# Side-chain swaps in a minibinder for a phage head-tail adapter protein

Target, a phage head-tail adapter protein (possibly one domain of it): MRLLAGLFEGVESETPYGGRAVSWNALGSVWLKPGPRHRREKSEPGGARTSETMAAEARADPRLTEDRVLRFGGADWRIRSAETVGGIAILTLERTT

Starting minibinder: MESDDTSDIVEELEESFARMVFKLRSKAKSKKAQKALDKFEQKMDKLIEKVERNPPSGSGARPRVARILKEAEDKIEEAFKRIQ

A model of the two together, with the target as the first chain:
């Protein structure tokens, strides 16, 4: 079963105070086949945090690059890695929301 | 098994449906319109699965794909006119 995800890229701009601001541009939609999910807890200053990663596959697509975001299932997933093998993009996704 | 032709057909369906949804999602202003688009996506996934299981073959394959795309586009655009 495949899901249709929205694909977004971050666009950085410089603030008047010398910092960086990021806005998100929609690039299009991408069909995904979700794979195994993995949830773990990380200990960090300020307390424990839960992280969630997911493997996914898509048809090879040059727009699928690291740090771009796929939105599906009511959550945002950052592309942590993308590798193309035989016309298939093999993705590792990290939940950000 | 006609794997090359089947893969091309599935790719065309995937790309065409993704473009339709992307175009219409930018226009979906109401929660009702968003829900209609979600249902359309689910129907398109099932349609692609059916094509994968029973691919059209021979000289009728491309006309069938063209009809599938046209009918899907007409239906979702008509539904969107009513909902906004």
């Amino acid at each position: 079963m495949r899901l249709l995800a929205g694909l977004f890229e971050g666009v950085e701009s410089e603030t008047p105070y010398g910092g960086r601001a990021v806005s998100w541009n929609a690039l299009g939609s991408v069909w995904l086949k979700p794979g195994p999910r993995h949830r773990r807890e990380k200990s960090e200053p300020g307390g424990a945090r839960t992280s969630e990663t997911m493997a996914a596959e898509a048809r090879a697509d040059p727009r699928l690059t690291e740090d771009r975001v796929l939105r599906f299932g009511g959550a945002d997933w950052r592309i942590r890695s993308a590798e193309t093998v035989g016309g298939i993009a093999i993705l590792t996704l990290e939940r950000t929301t | 098994m006609e794997s090359d032709d089947t893969s091309d057909i599935v790719e065309e369906l995937e790309e065409s449906f993704a473009r339709m949804v992307f175009k219409l999602r930018s226009k979906a202003k109401s929660k009702k319109a968003q829900k209609a688009l979600d249902k359309f996506e689910q129907k398109m996934d099932k349609l692609i699965e059916k094509v994968e299981r029973n691919p059209p073959s021979g000289s009728g394959a491309r006309p069938r794909v063209a009809r599938i795309l046209k009918e899907a586009e007409d239906k979702i655009e008509e539904a969107f006119k009513r909902i906004q």

The structures and binding effects described here are computed, so they are plausible estimates rather than measurements.

## E11S/E49Q/E52K

E11S/E49Q/E52K is expected to hurt badly. In the starting design, our first baseline, binder E11 lies against target R59, E49 grazes target M1 and R2, and E52 forms a salt bridge with R2. The variant has no reliable pose. Removing three acids near arginines and adding a lysine probably spoils the charge match.

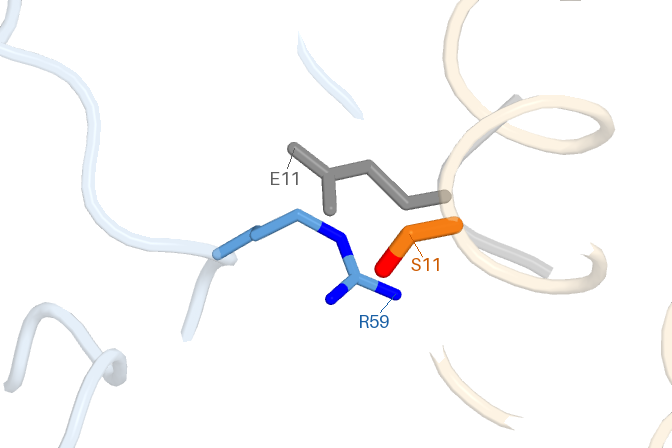
E11S near target R59, overlaid on the baseline pose, with the old side chain gray, the new one orange and target residues blue. Here and below, any dashes link polar atoms that lie close in one sampled model; the discussion ignores those that don't recur across predictions.

## E14Q/F17I/I48T

A large loss is predicted for E14Q/F17I/I48T. Binder E14 normally bridges target R2 and R59, F17 brushes target W31, and I48 rests on R2 and W31. The variant cannot be placed confidently, perhaps because glutamine lacks the charge and the smaller side chains cover less of the tryptophan.

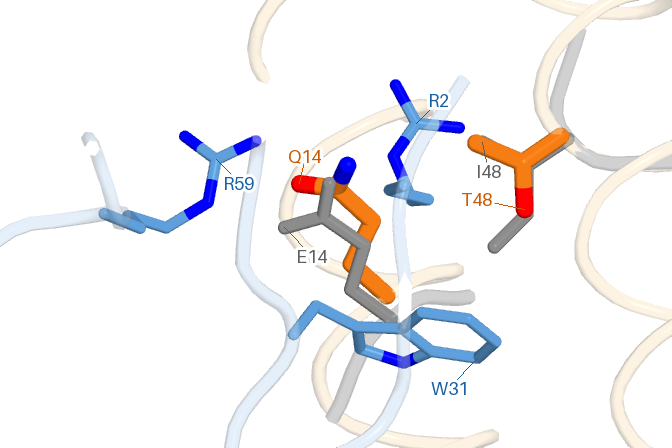
E14Q and I48T overlaid on the baseline pose, with target R2, W31 and R59.

## A18M/D45S/E52D

A18M/D45S/E52D should hurt considerably. Binder A18 sits against target S29, D45 touches target W31, and both D45 and E52 pair with target R2. No dependable pose emerges. The bulkier methionine, the lost charge or the shorter acid could each contribute.

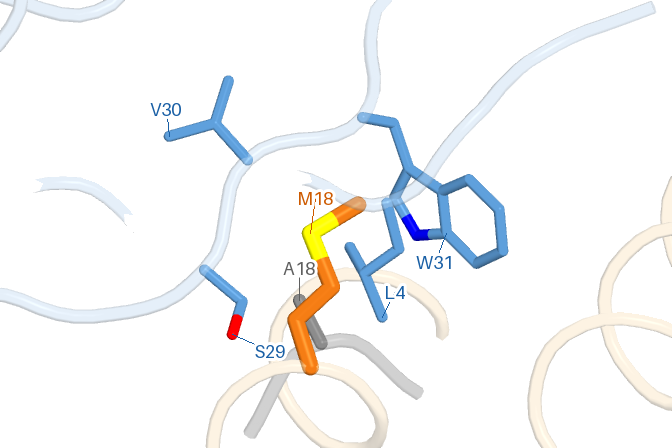
A18M overlaid on the baseline pose, with target L4, S29, V30 and W31.

## S7K/E11D/F22A

S7K/E11D/F22A is expected to hurt. Binder D11 gains a salt bridge with target R59, while K7 only skims R59, G86 and G87. Trimming binder F22 removes its contacts with target A26 and G28, and A18 loses target S29. The missing ring is the likeliest cost, since a flat aromatic suits a strand surface with such small residues.

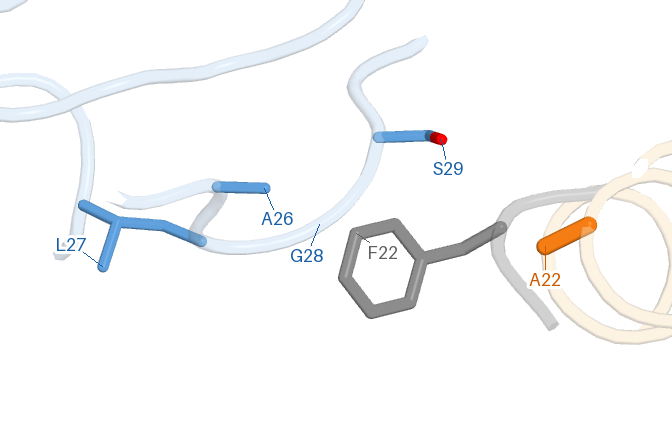
F22A with target A26, L27, G28 and S29.

## A18K/M44I/I48M/E49Q

For A18K/M44I/I48M/E49Q, the forecast is strongly unfavorable. Binder M44 and I48, both in helix 2, ordinarily lean on target W31. The variant reshapes both, adds positive charge beside target S29 and removes an acid near target R2. With no trustworthy pose, these effects cannot be separated.

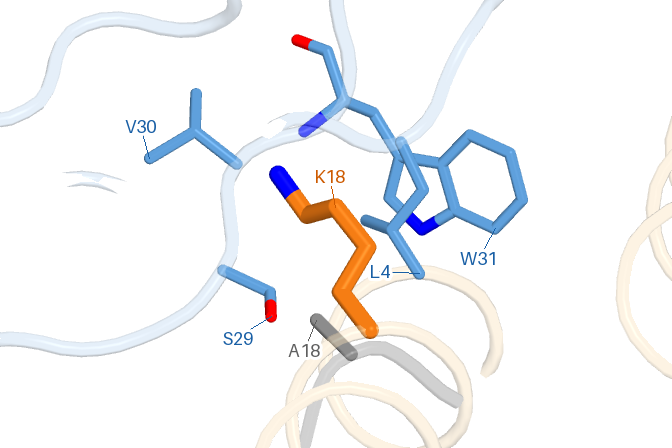
A18K overlaid on the baseline pose, with target L4, S29, V30 and W31.

## E11D/D45A/G60R

E11D/D45A/G60R is expected to help and becomes the baseline. Binder D11 adds a salt bridge to target R59. A45 keeps contact with target W31 but gives up the aspartate's salt bridge and backbone hydrogen bond to target R2. Meanwhile, binder E49 settles against target M1, and E52 gains a bridge to target K33.

Alanine may suit the tryptophan's edge while neighboring acids satisfy R2. Binder R60, in helix 3, makes no lasting target contact, and no single swap can take the credit.

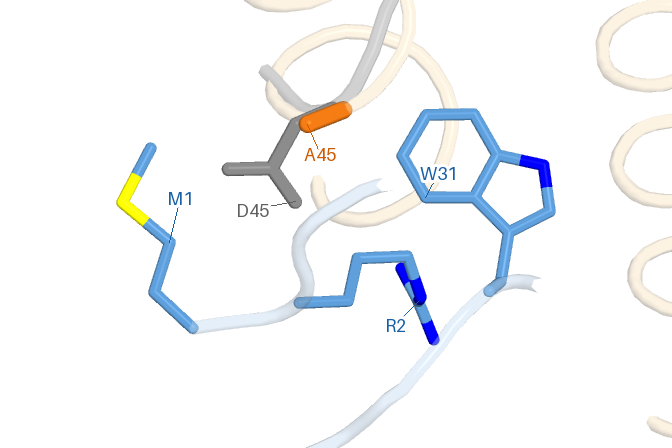
D45A with target M1, R2 and W31.

## I9L/A18E/F22A/I48R

I9L/A18E/F22A/I48R is predicted to hurt severely, and its pose is unresolved. Binder I9 has no regular target contact, and A18 touches target S29. The clearer risks are removing the F22 ring from target A26, L27 and G28, and putting an arginine where binder I48 meets the positively charged target R2.

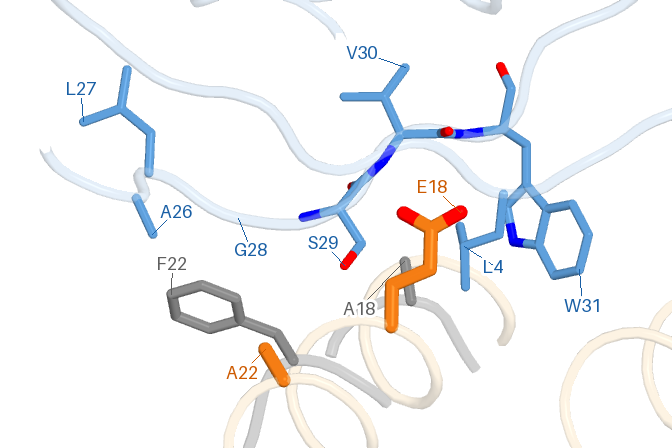
A18E and F22A overlaid on the baseline pose, with target L4 and the stretch from A26 to W31.

## A18D/F22V/K46L

The model expects A18D/F22V/K46L to hurt a great deal. Binder D18 hydrogen-bonds to target S29, but V22 only grazes S29 instead of covering A26 through G28. Binder L46 loses the lysine's contact with target M1. One new hydrogen bond apparently cannot repay the lost packing.

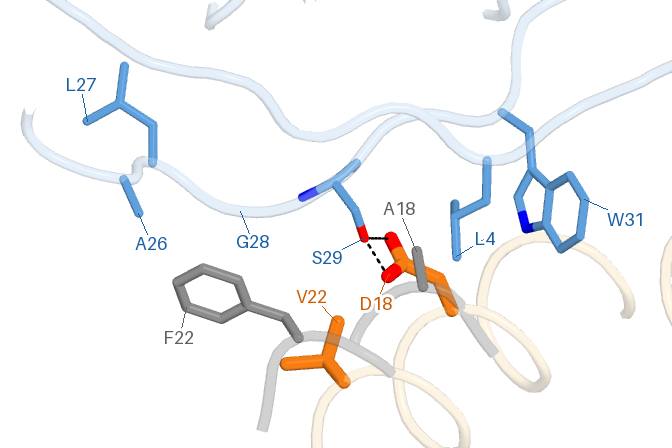
A18D and F22V with target L4, A26 through S29, and W31.

## D11S/E15Y/F22L/E49P

D11S/E15Y/F22L/E49P should be very damaging, and no clear pose is found. It removes binder D11's salt bridge to target R59, the nearby acid E15 and the F22 ring. Binder E49, which touches target M1 and hydrogen-bonds to the R2 backbone, becomes a proline that may also distort helix 2.

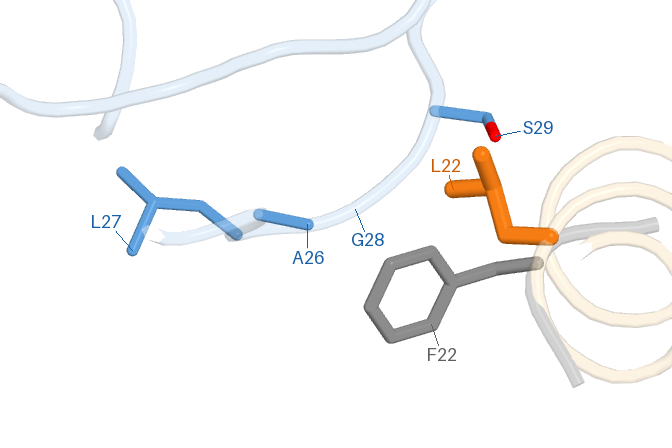
F22L overlaid on the baseline pose, with target A26 through S29.

## E41P/A45E/E52K

With E41P/A45E/E52K, predicted binding falls sharply and the placement becomes uncertain. Proline threatens the helix where binder E41 meets target L4, and glutamate may crowd the spot where A45 touches target W31. Reversing the charge of binder E52 replaces its salt bridges to target R2 and K33 with probable repulsion.

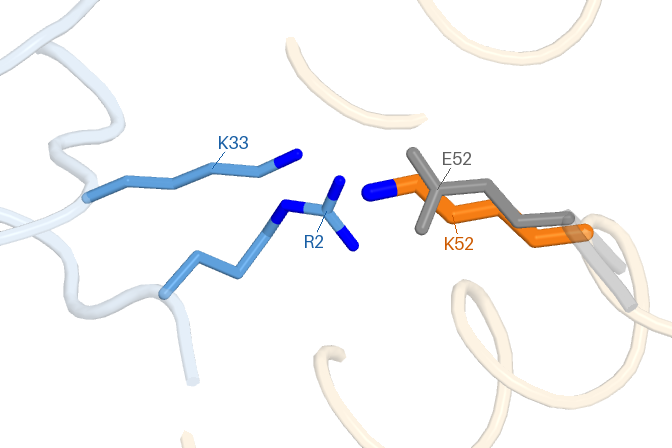
E52K overlaid on the baseline pose, with target R2 and K33.

## V21H/A45Y/I48L

V21H/A45Y/I48L is expected to hurt substantially. Binder V21 normally makes a hydrophobic contact with target L4, while A45 and I48 lie against target W31. The model cannot settle on a pose. Histidine may be too polar beside the leucine, or tyrosine too large for the alanine's space.

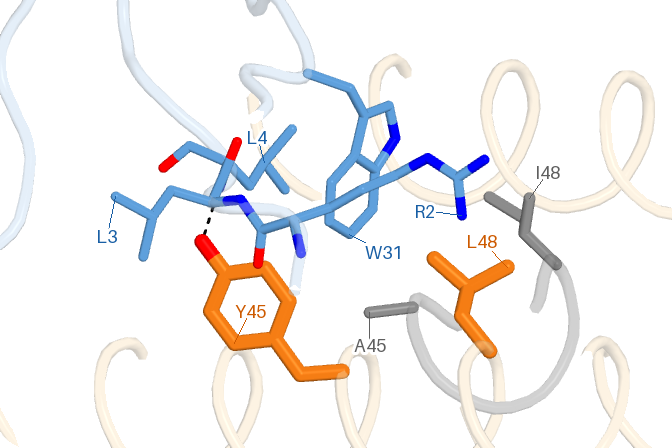
A45Y and I48L with target R2, L3, L4 and W31.

## E14L/E15T/E49L

E14L/E15T/E49L is predicted to hurt. Binder L14 still touches target R2 and W31 and keeps the backbone hydrogen bond to W31, but cannot form salt bridges with R2 and R59. T15 and L49 have no persistent target contacts. Binder I48 also loses R2, and E52 loses target K33. Hydrophobic contact seems a poor substitute for acids here.

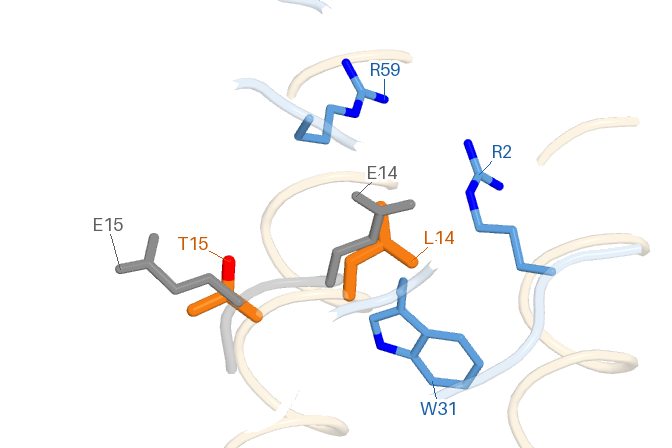
E14L and E15T with target R2, W31 and R59.

## A18E/F22A/I48F

A18E/F22A/I48F is expected to hurt heavily and yields no convincing pose. It enlarges the binder side chains facing target S29 and W31 while stripping the ring from target A26 through G28. Every variant replacing binder F22 has fared poorly, which casts suspicion on F22A without isolating it.

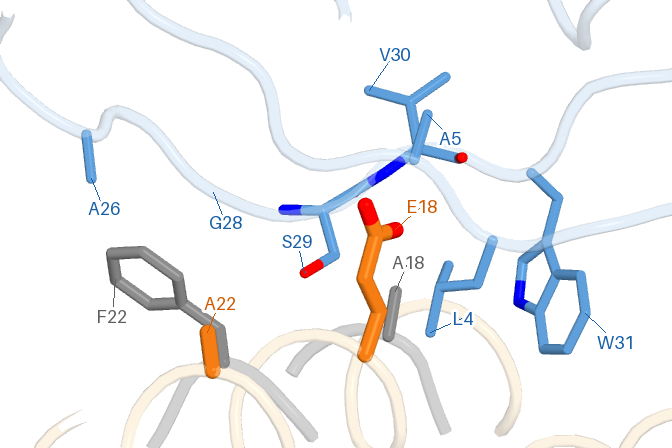
A18E and F22A overlaid on the baseline pose, with target L4, A5, A26 and G28 through W31.

## A18E

A18E alone is expected to help, and it joins the baseline. Where alanine touched only target S29, glutamate lies along S29, V30 and W31, hydrogen-bonds to the W31 backbone and forms a salt bridge with target R59. Binder F17 now rests on W31, though D11 loses its bridge to R59.

Glutamate appears to offer both reach and the appropriate charge, whereas the shorter aspartate bonded only to S29 in its variant. The earlier losses with A18E therefore probably arose from the accompanying swaps.

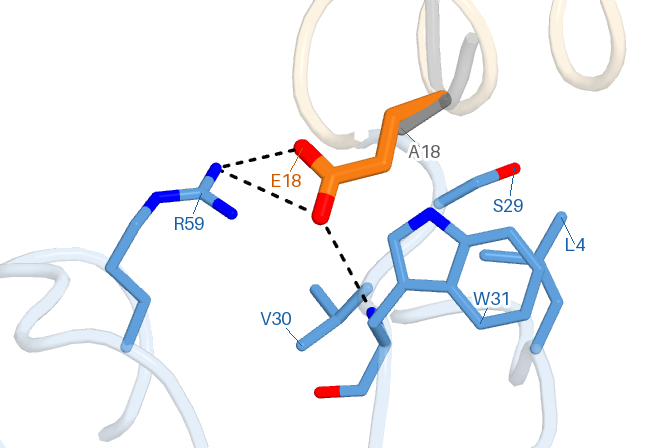
A18E with target L4, S29, V30, W31 and R59.

## E14R/E41A/E49K

A steep decline is predicted for E14R/E41A/E49K, with no credible pose. Binder position 14 loses its salt bridges and brings positive charge between target R2 and R59, while K49 adds more near R2. Repulsion is a likelier explanation than trimming binder E41 beside target L4.

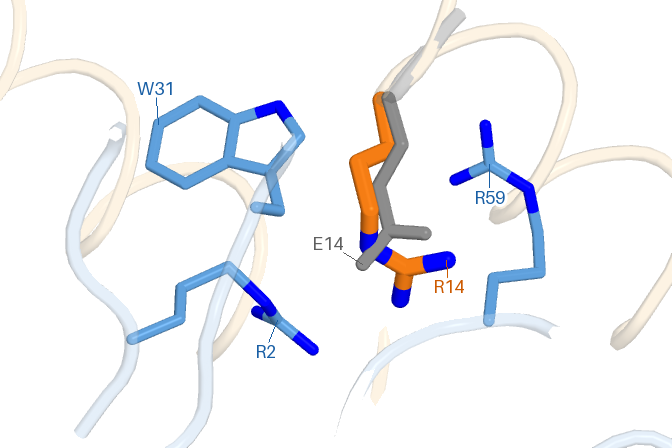
E14R overlaid on the baseline pose, with target R2, W31 and R59.

## E14T/F22Y/I48F/E49A

E14T/F22Y/I48F/E49A should hurt markedly. The binder adopts a different pose, with Y22 against target R59 instead of A26 through G28. Binder T14 touches target R2 and W31 without salt bridges, F48 contacts only W31, and A49 disengages. Losing two acids may remove the interactions that orient the helices.

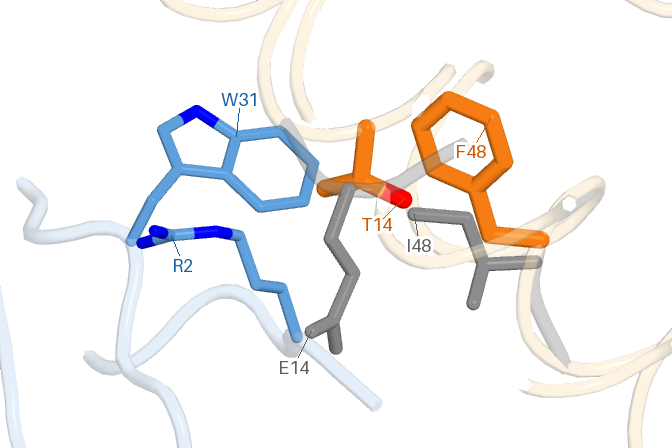
E14T and I48F with target R2 and W31, the old binder overlaid on the new pose.

## D8R/E41A/I48F/E49D

D8R/E41A/I48F/E49D is expected to help, and all four swaps enter the baseline. Binder D49 keeps contact with target M1, moves its backbone hydrogen bond from R2 to M1 and gains a salt bridge with R2. F48 retains target R2 and W31, plausibly presenting a broader surface to both, and A41 still touches target L4.

Binder D11 regains its bridge to target R59 and F17 reaches L4, while R8 stays out of steady contact. The individual contributions are unresolved, but I48F and E41A are evidently compatible with this interface.

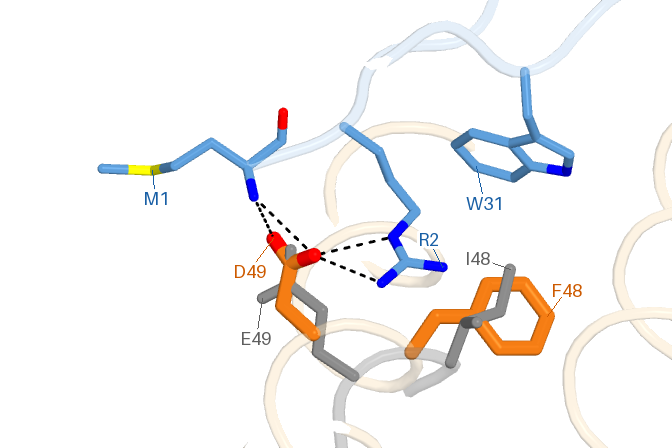
E49D and I48F with target M1, R2 and W31.

## V10L/F17Y/F48Y/E52L

V10L/F17Y/F48Y/E52L is predicted to hurt greatly. The pose shifts, and binder L10 and L52 meet target R59, with L52 also touching I88. The bridges from position 52 to target R2 and K33 disappear. Binder Y48 keeps R2 and W31, but Y17 loses target L4.

Binder E14 loses its R2 bridge and W31 hydrogen bond, and D11 leaves R59. New bridges from binder E2 to target R59 and binder R53 to target E57 seem insufficient, particularly with R53 close to the like charge of K33.

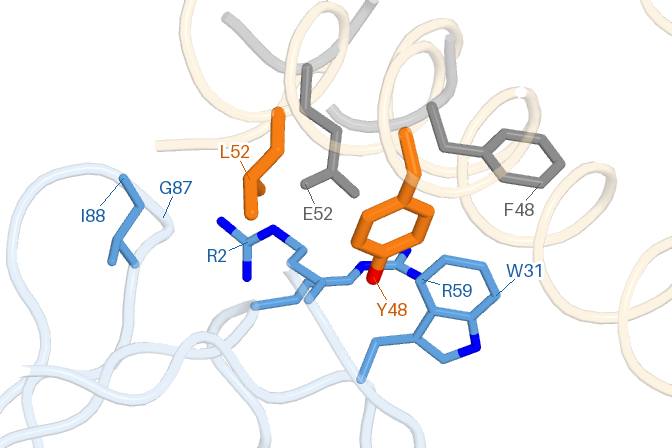
E52L and F48Y with target R2, W31, R59, G87 and I88, the old binder overlaid on the new pose.

## What the predictions favor

The best design carries D8R/E11D/A18E/E41A/D45A/I48F/E49D/G60R. It is expected to bind far better than the start, and its interface is modelled with confidence.

Final sequence: MESDDTSRIVDELEESFERMVFKLRSKAKSKKAQKALDKFAQKMAKLFDKVERNPPSGSRARPRVARILKEAEDKIEEAFKRIQ

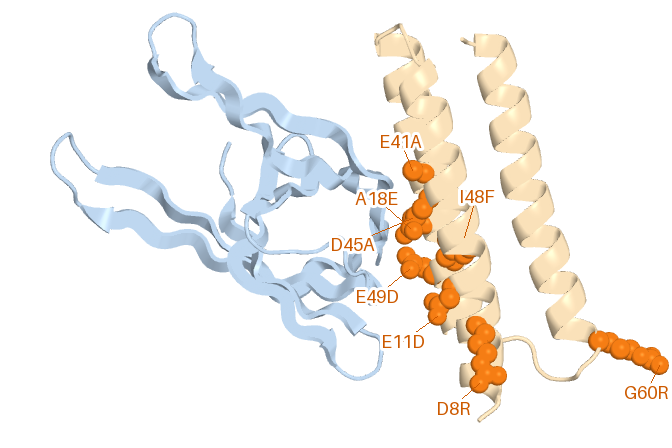
The final complex, with the target pale blue, the binder pale orange and side chains that differ from the start as orange spheres.

The predictions favor a hydrophobic center flanked by acids. Binder F17, M44, A45 and F48 surround target W31, while F17, V21 and A41 cover target L4. Binder F22 spreads its ring over target A26 through G28.

In helix 1, binder D11, E14, E15 and E18 pair with target R59, and E14 also reaches R2. In helix 2, D49 and E52 pair with R2, and E52 also bridges to target K33. Glutamate at binder position 18 has the most direct support, being the only swap tried alone.

The remaining advice is inferred from combined swaps. The predictions favor keeping phenylalanine at binder position 22, a small side chain at 45, and acids at 14, 49 and 52. They argue against positive charges facing the target's arginines and lysine, hydrophobic replacements for those acids, and proline within helix 2.